# Side-chain changes in a nanobody directed at an X8 domain-containing protein

The target is an X8 domain-containing protein from Mesangiospermae.

Target sequence: MNFSFHNQWMGASEKFVSHFFKSKLLIYGNMATKCLFKCLGGEFEQWCVADEQIPDDELQMALDWACGKGGANCSSIQPNQPCFNPNTVKDHASFAFNNYFQSFKHQGGSCFFKGAAIITELDPSHGSCQYEFIP

Starting nanobody (VHH), numbered sequentially along the chain: EVQLVESGGGVVQPGGSLRLSCAASGFTISTYIMYWYRQAAGIERELIARIERDGTIYYVDSVKGRFTISRDNSENTMYLQMNSLRAEDTGLYYCAKLNSDDDDFNGQPIWGQGTLVTVSS

Modelled complex:
Amino acid sequence: MNFSFHNQWMGASEKFVSHFFKSKLLIYGNMATKCLFKCLGGEFEQWCVADEQIPDDELQMALDWACGKGGANCSSIQPNQPCFNPNTVKDHASFAFNNYFQSFKHQGGSCFFKGAAIITELDPSHGSCQYEFIP
Amino acid sequence: EVQLVESGGGVVQPGGSLRLSCAASGFTISTYIMYWYRQAAGIERELIARIERDGTIYYVDSVKGRFTISRDNSENTMYLQMNSLRAEDTGLYYCAKLNSDDDDFNGQPIWGQGTLVTVSS
């Protein structure tokens, strides 16, 4: 489970308790439960991934931009690398979008990609493929 | 100076229709890619439709055939005609443009205030 608190909860051991509570919210959470957590000053860690509704040809254009002009490090989605499988445009785009977003979010980078990306609060890492989160 | 104002939201029964408007000021809508997004409670905003500078239109699959995006350049206004509305269409509807003029995938969106659509029986 991958989230952080901004110390708005105040209290001893709040980091450990907050992590457990946040995990419960993400697993069993609904709109009201997530709203309560955020109203108490909690924040979920965020990743930028491909929107599953977007067709592969649109995702491919955004992926090419991210890995090229965008400056994401796309070495992990190359053949025989940890994030190559599943070998789909959606999974490769998700990794590239997140790598770009995490690297540049404090320098004007966004999770937009012409509408092809969406923010998720669920860690998209799988197997040996680790999606960064940079505070 | 740049401003987007959404209107036309309301409460409607399933199967009903609504027409949303996005009135733009401070720029000419026909010179930008314009977007419609929606946000259900507890979910991040998601793209539902866009109209390119040349008028080419894209819809996400969940609204294709039910929603129609259009623009009226003489009124500097974009529209979203929503037909056959379903409960899952409930949410805040935003129009947007990028703060950049090119096809840069990294432009920051400029949003309106949103207009609420509630589909309930």

All structures and effects on binding here come from computation, so they are plausible estimates rather than measurements.

## Trial 1: L98D and F105Y

Together, the CDR3 changes L98D and F105Y raise predicted affinity. Position 98 trades nonpolar contact with target F112 for a salt bridge to target K114, which gives up its pairing with binder E52. Y105 keeps an aromatic ring against target M61, A62, W65, F113 and K114, although the backbone hydrogen bond to F113 lapses. Neither change can be credited alone, and the pair becomes the template for further changes.

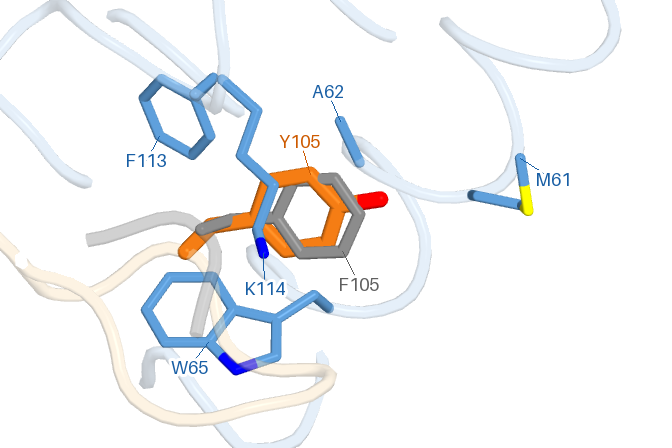
F105Y beside target M61, A62, W65, F113 and K114, with the old side chain gray, the new one orange and target residues blue. Each close-up shows one of several predicted models, with close polar atoms joined by dashes; the text follows the consensus of the predictions, so the two can differ.

## Trial 2: N106G

With N106G in CDR3, computed binding goes up. The asparagine rests against target W65, whereas glycine hydrogen-bonds through its backbone to target Y100. Binder S100 and D101 gain hydrogen bonds to target K114, and binder D103 to target W65, while binder D104 loses its links to target W65 and K69. Removing the side chain probably lets the loop settle more comfortably. G106 joins the template.

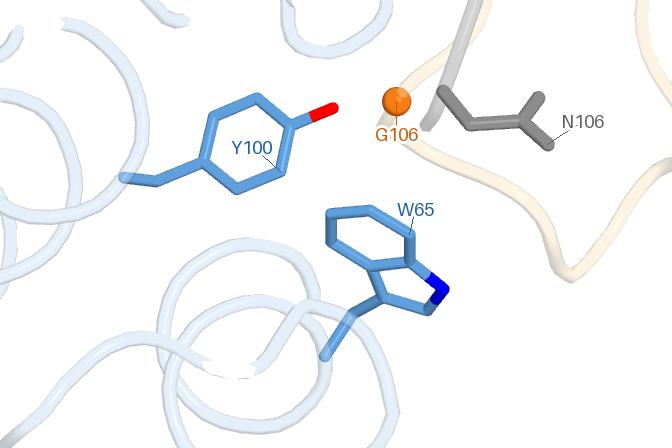
N106G with target W65 and Y100.

## Trial 3: D98N and D104T

D98N and D104T neutralize two CDR3 acids, and predicted affinity is lower. T104 leans on target W65, but N98 cannot keep the salt bridge to target K114 and only grazes target F112. Binder S100 and D101 also release K114. Poorer accommodation of this lysine is a likely cost, and the template stands.

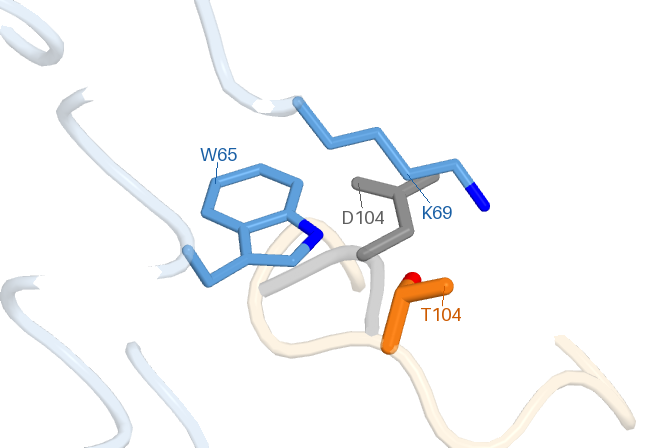
D104T near target W65 and K69.

## Trial 4: Y58F and G107A

Combining Y58F in CDR2 with G107A in CDR3 increases computed binding. F58 forfeits the hydroxyl's hydrogen bond to the target Q53 backbone but still covers target I54 and P55. A107 retains a backbone hydrogen bond to target S110, and binder G106 switches from target Y100 to S110 as well. Alanine may steady the loop in this arrangement, though its effect is not isolated. Both changes enter the template.

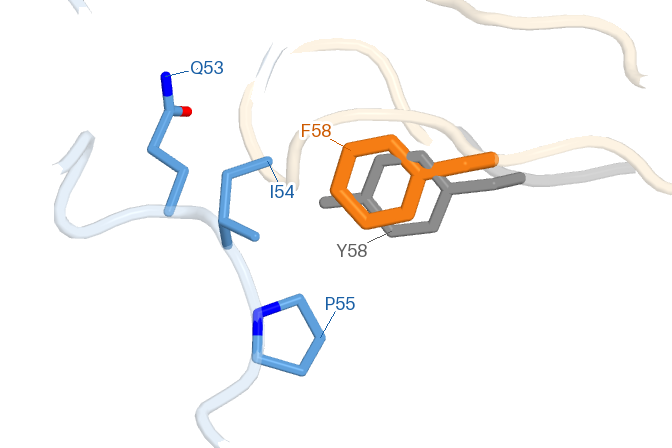
Y58F beside target Q53, I54 and P55.

## Trial 5: F58I and P109D

After F58I in CDR2 and P109D in CDR3, predicted affinity is far lower. In the template, F58 lies on target I54 and P55, and P109 on target F112. The variant cannot be placed reliably, so its contacts are unknown. Losing a flat ring and putting a charge beside a nonpolar patch are both plausible costs.

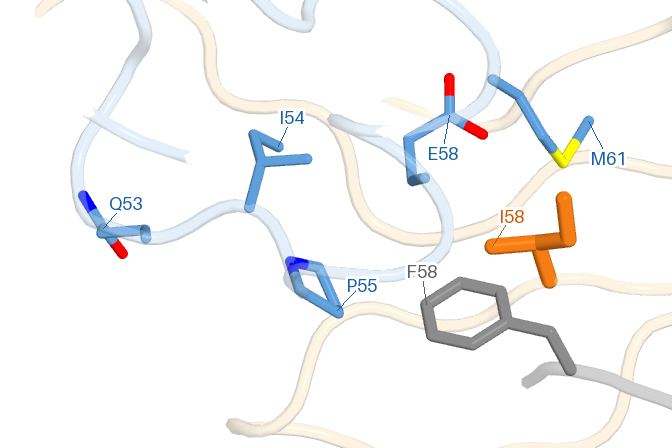
F58I with target Q53, I54, P55, E58 and M61.

## Trial 6: Y35L and D104Y

Y35L in CDR1, paired with D104Y in CDR3, brings computed binding down. Leucine still touches target F112 but no longer reaches target K114, which also loses its bonds to binder D98 and S100. The Y35 ring may help hold the lysine where those partners can meet it. Closer contact between Y104 and target W65 does not rescue the pair.

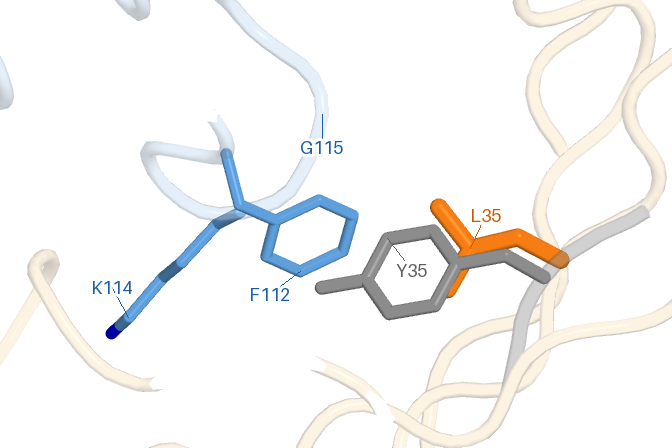
Y35L next to target F112, K114 and G115.

## Trial 7: Y105E and G106Y

The adjacent CDR3 changes Y105E and G106Y lower predicted affinity. The nanobody shifts, and Y106 takes over the site on target A62, W65, F113 and K114 that Y105 occupies in the template. The site thus still holds a ring, but apparently at a price: position 106 loses its backbone bonds to target S110, and binder D98 its salt bridge to target K114.

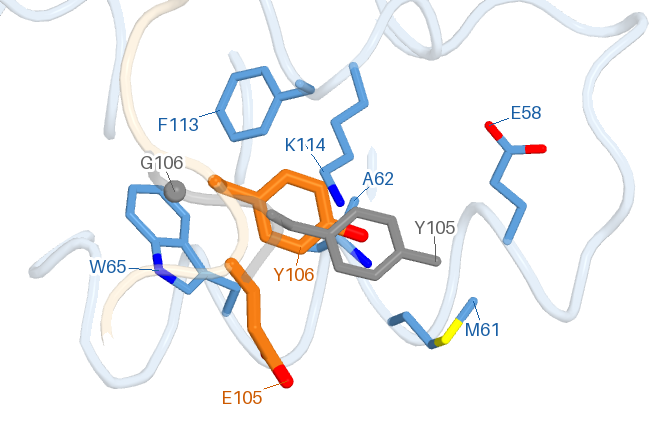
G106Y and Y105E, with the old binder laid onto the new pose, among target E58, M61, A62, W65, F113 and K114.

## Trial 8: F58K and G106D

When F58K in CDR2 accompanies G106D in CDR3, computed binding drops sharply. Binder K58 forms a salt bridge with target E58 but abandons target I54 and P55. D106 meets target W65 and hydrogen-bonds to target Y100, while binder A107 lets go of target S110 and binder S100 of target K114. The new polar contacts seem a poor exchange for ring packing and the loop's previous fit.

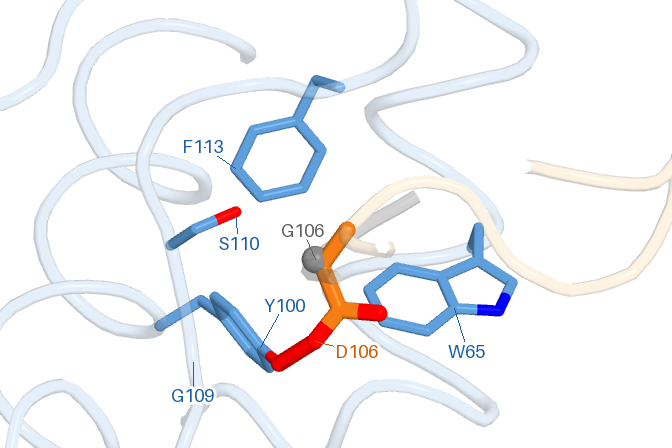
G106D amid target W65, Y100, G109, S110 and F113.

## Trial 9: S100Y and G106S

S100Y and G106S, both in CDR3, leave predicted affinity much lower. The binder's new tyrosine finds no lasting partner and sacrifices the serine's hydrogen bond to target K114. S106 adds contacts with target W65, Y100 and F113, yet neighboring A107 loses its bond to target S110. Either loss could contribute, and added contacts do not ensure a better fit.

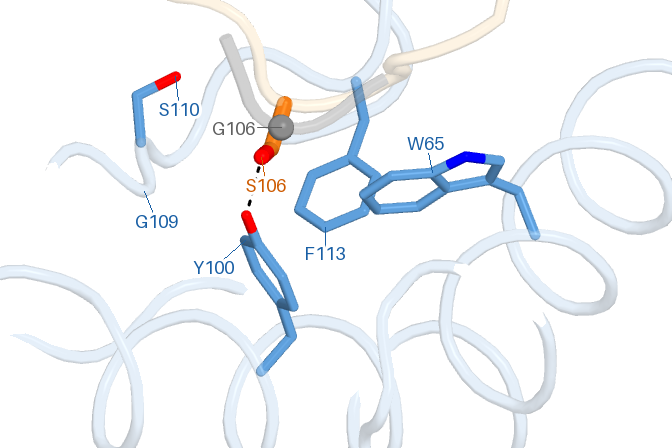
G106S amid target W65, Y100, G109, S110 and F113.

## Trial 10: Y105R and P109W

With Y105R and P109W in CDR3, computed binding falls steeply. No dependable arrangement of the complex emerges, so only the old contacts offer clues. Arginine would put a positive charge where the tyrosine ring lies against target K114, and tryptophan may be too bulky for proline's place on target F112.

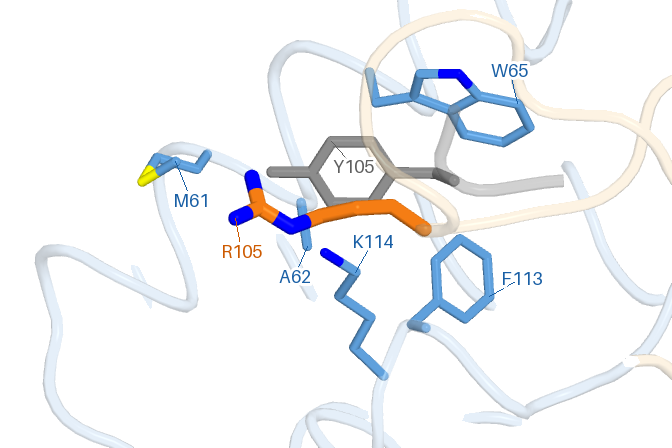
Y105R with target M61, A62, W65, F113 and K114.

## Trial 11: G106D

On its own, G106D reduces predicted affinity. The aspartate touches target W65, but binder positions 106 and 107 both lose their backbone bonds to target S110, suggesting that a side chain here disturbs the loop's approach. The steeper fall in trial 8 implies that F58K adds a penalty in that pairing.

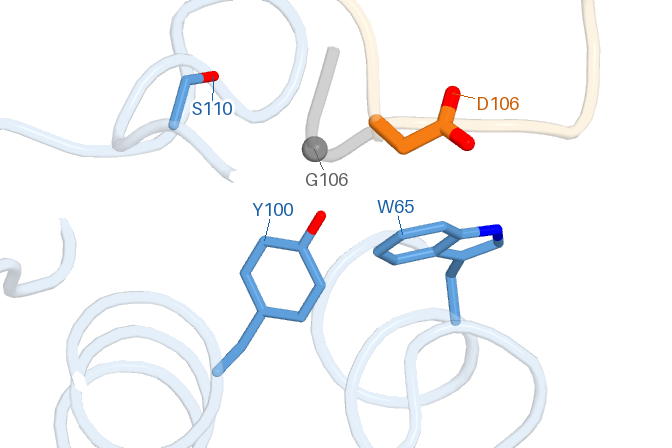
G106D beside target W65, Y100 and S110.

## Trial 12: Y105E and A107H

The CDR3 pair Y105E and A107H sends computed binding far down. E105 keeps the backbone bond to target F113 but loses contact with target A62 and brings a carboxylate into a largely nonpolar site. H107 merely brushes target G108, S110 and F112, without alanine's backbone bond. Binder D98 and S100 also disengage from target K114, so the damage probably has several sources.

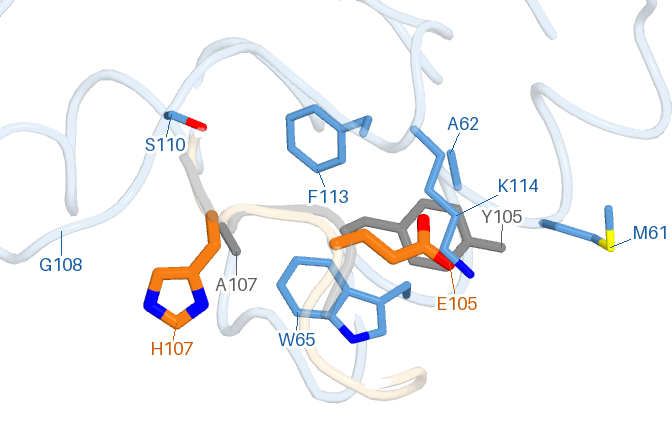
Y105E and A107H with target M61, A62, W65, G108, S110, F113 and K114.

## Trial 13: A107L

A107L enlarges a CDR3 side chain, and predicted affinity declines. The backbone bond to target S110 survives, while binder Y105 regains contact with target M61 and binder G106 with target Y100. These contacts do not explain the decline.

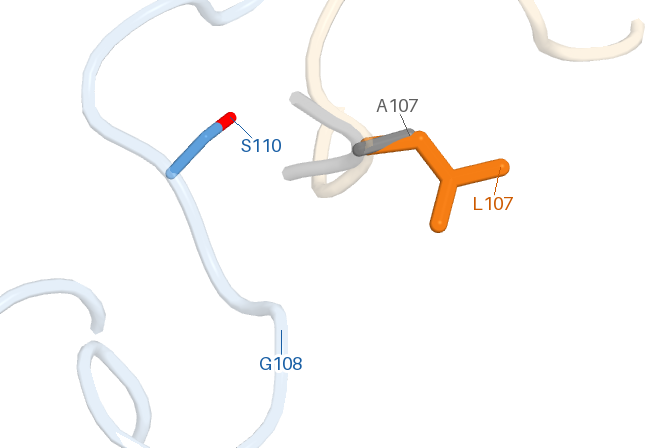
A107L near target G108 and S110.

## Trial 14: I33W

I33W in CDR1 leaves computed binding essentially unchanged. Tryptophan rests on target K114, which isoleucine scarcely reaches. Further contact may add little to a lysine already held by binder Y35, D98, S100 and Y105. The template keeps I33.

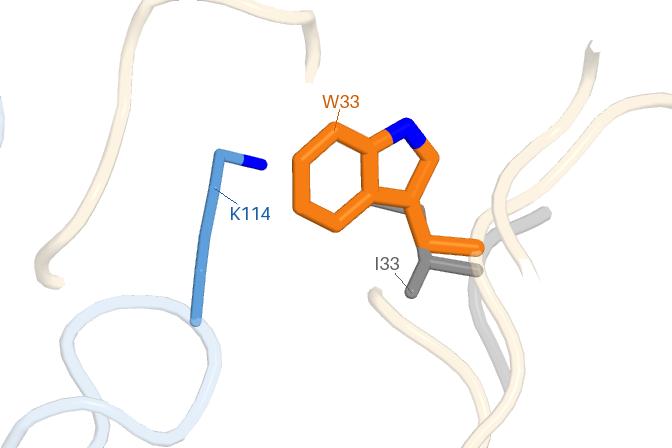
I33W beside target K114.

## Trial 15: G106H

With G106H in CDR3, predicted affinity is lower. Histidine contacts target W65 and G108 and hydrogen-bonds to target Y100. However, the backbone of binder residues 103 and 105 to 107 loses bonds to target W65, F113 and S110. As with aspartate, the side chain appears to gain its contacts at the main chain's expense.

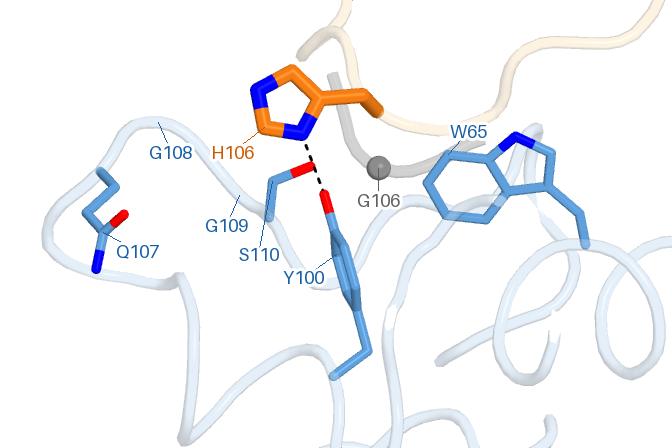
G106H among target W65, Y100, Q107, G108, G109 and S110.

## Trial 16: D103E

D103E lengthens a CDR3 acid, and predicted affinity stays about level. Both residues form a salt bridge with target K69 and a backbone hydrogen bond to target W65. The flexible lysine presumably accommodates either length. D103 remains in the template.

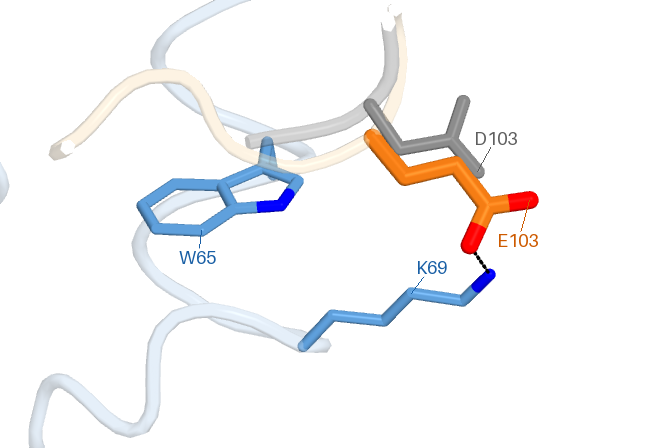
D103E with target W65 and K69.

## Trial 17: G106S and P109L

G106S and P109L in CDR3 produce a large fall in computed binding. L109 still touches target F112, and S106 meets target W65, but binder residues 105 to 107 lose their backbone bonds to target F113 and S110. Glycine permits unusual backbone angles and proline restricts them, so replacing both may distort the loop.

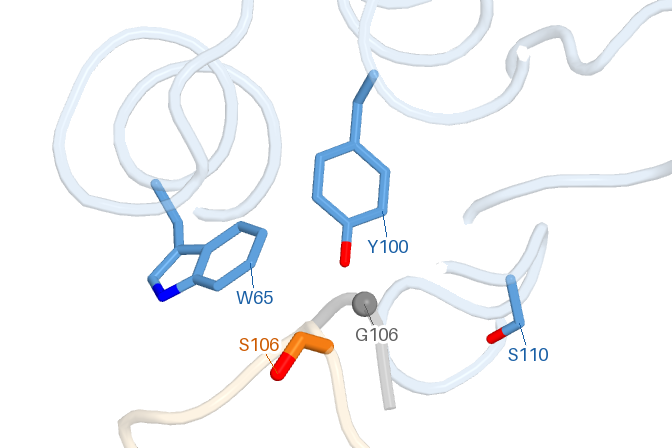
G106S beside target W65, Y100 and S110.

## Trial 18: F58Y and Y105H

F58Y in CDR2 and Y105H in CDR3 together lower predicted affinity. Y58 recovers its hydrogen bond to the target Q53 backbone, and H105 retains the tyrosine's partners, so the contacts give no clear reason. The smaller, more polar histidine may fill its site less well, but the two changes cannot be separated.

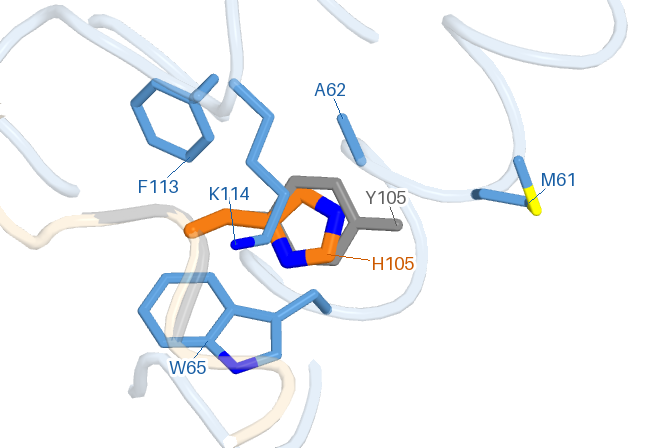
Y105H against target M61, A62, W65, F113 and K114.

## The final design

The best design is the template from trial 4, carrying Y58F, L98D, F105Y, N106G and G107A. Its predicted affinity is far higher than that of the starting nanobody.

Final sequence: EVQLVESGGGVVQPGGSLRLSCAASGFTISTYIMYWYRQAAGIERELIARIERDGTIFYVDSVKGRFTISRDNSENTMYLQMNSLRAEDTGLYYCAKDNSDDDDYGAQPIWGQGTLVTVSS

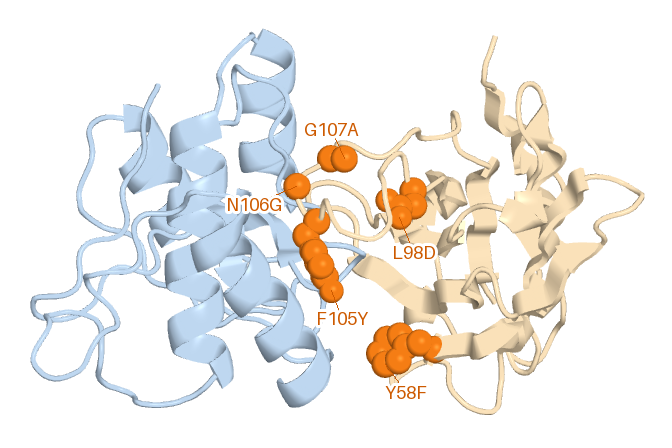
The whole final complex, with the target pale blue, the binder pale orange and side chains that differ from the start as orange spheres.

## What the target wants from a binder

The predictions favor a CDR3 that combines an aromatic anchor with close backbone contact. Binder Y105 lies on target A62, W65, F113 and K114, while G106 and A107 hydrogen-bond to target S110. Glycine is preferred at 106 over asparagine, aspartate or histidine, and alanine at 107 over leucine.

Around target K114, the favored binder supplies an acid at 98, a small hydroxyl side chain at 100 and a tyrosine at 35. Binder Y35, Y37 and P109 cover target F112, and binder F58 covers target I54 and P55. Binder R50 pairs with target E58, and either acid at binder position 103 pairs with target K69.

The predictions argue against adding bulk at binder positions 106 and 107 or stripping target K114 of its polar partners. They also disfavor variants with a charged residue at 105, no aromatic ring at 58 or no proline at 109, although the evidence on those positions and on the lysine's partners comes only from paired changes.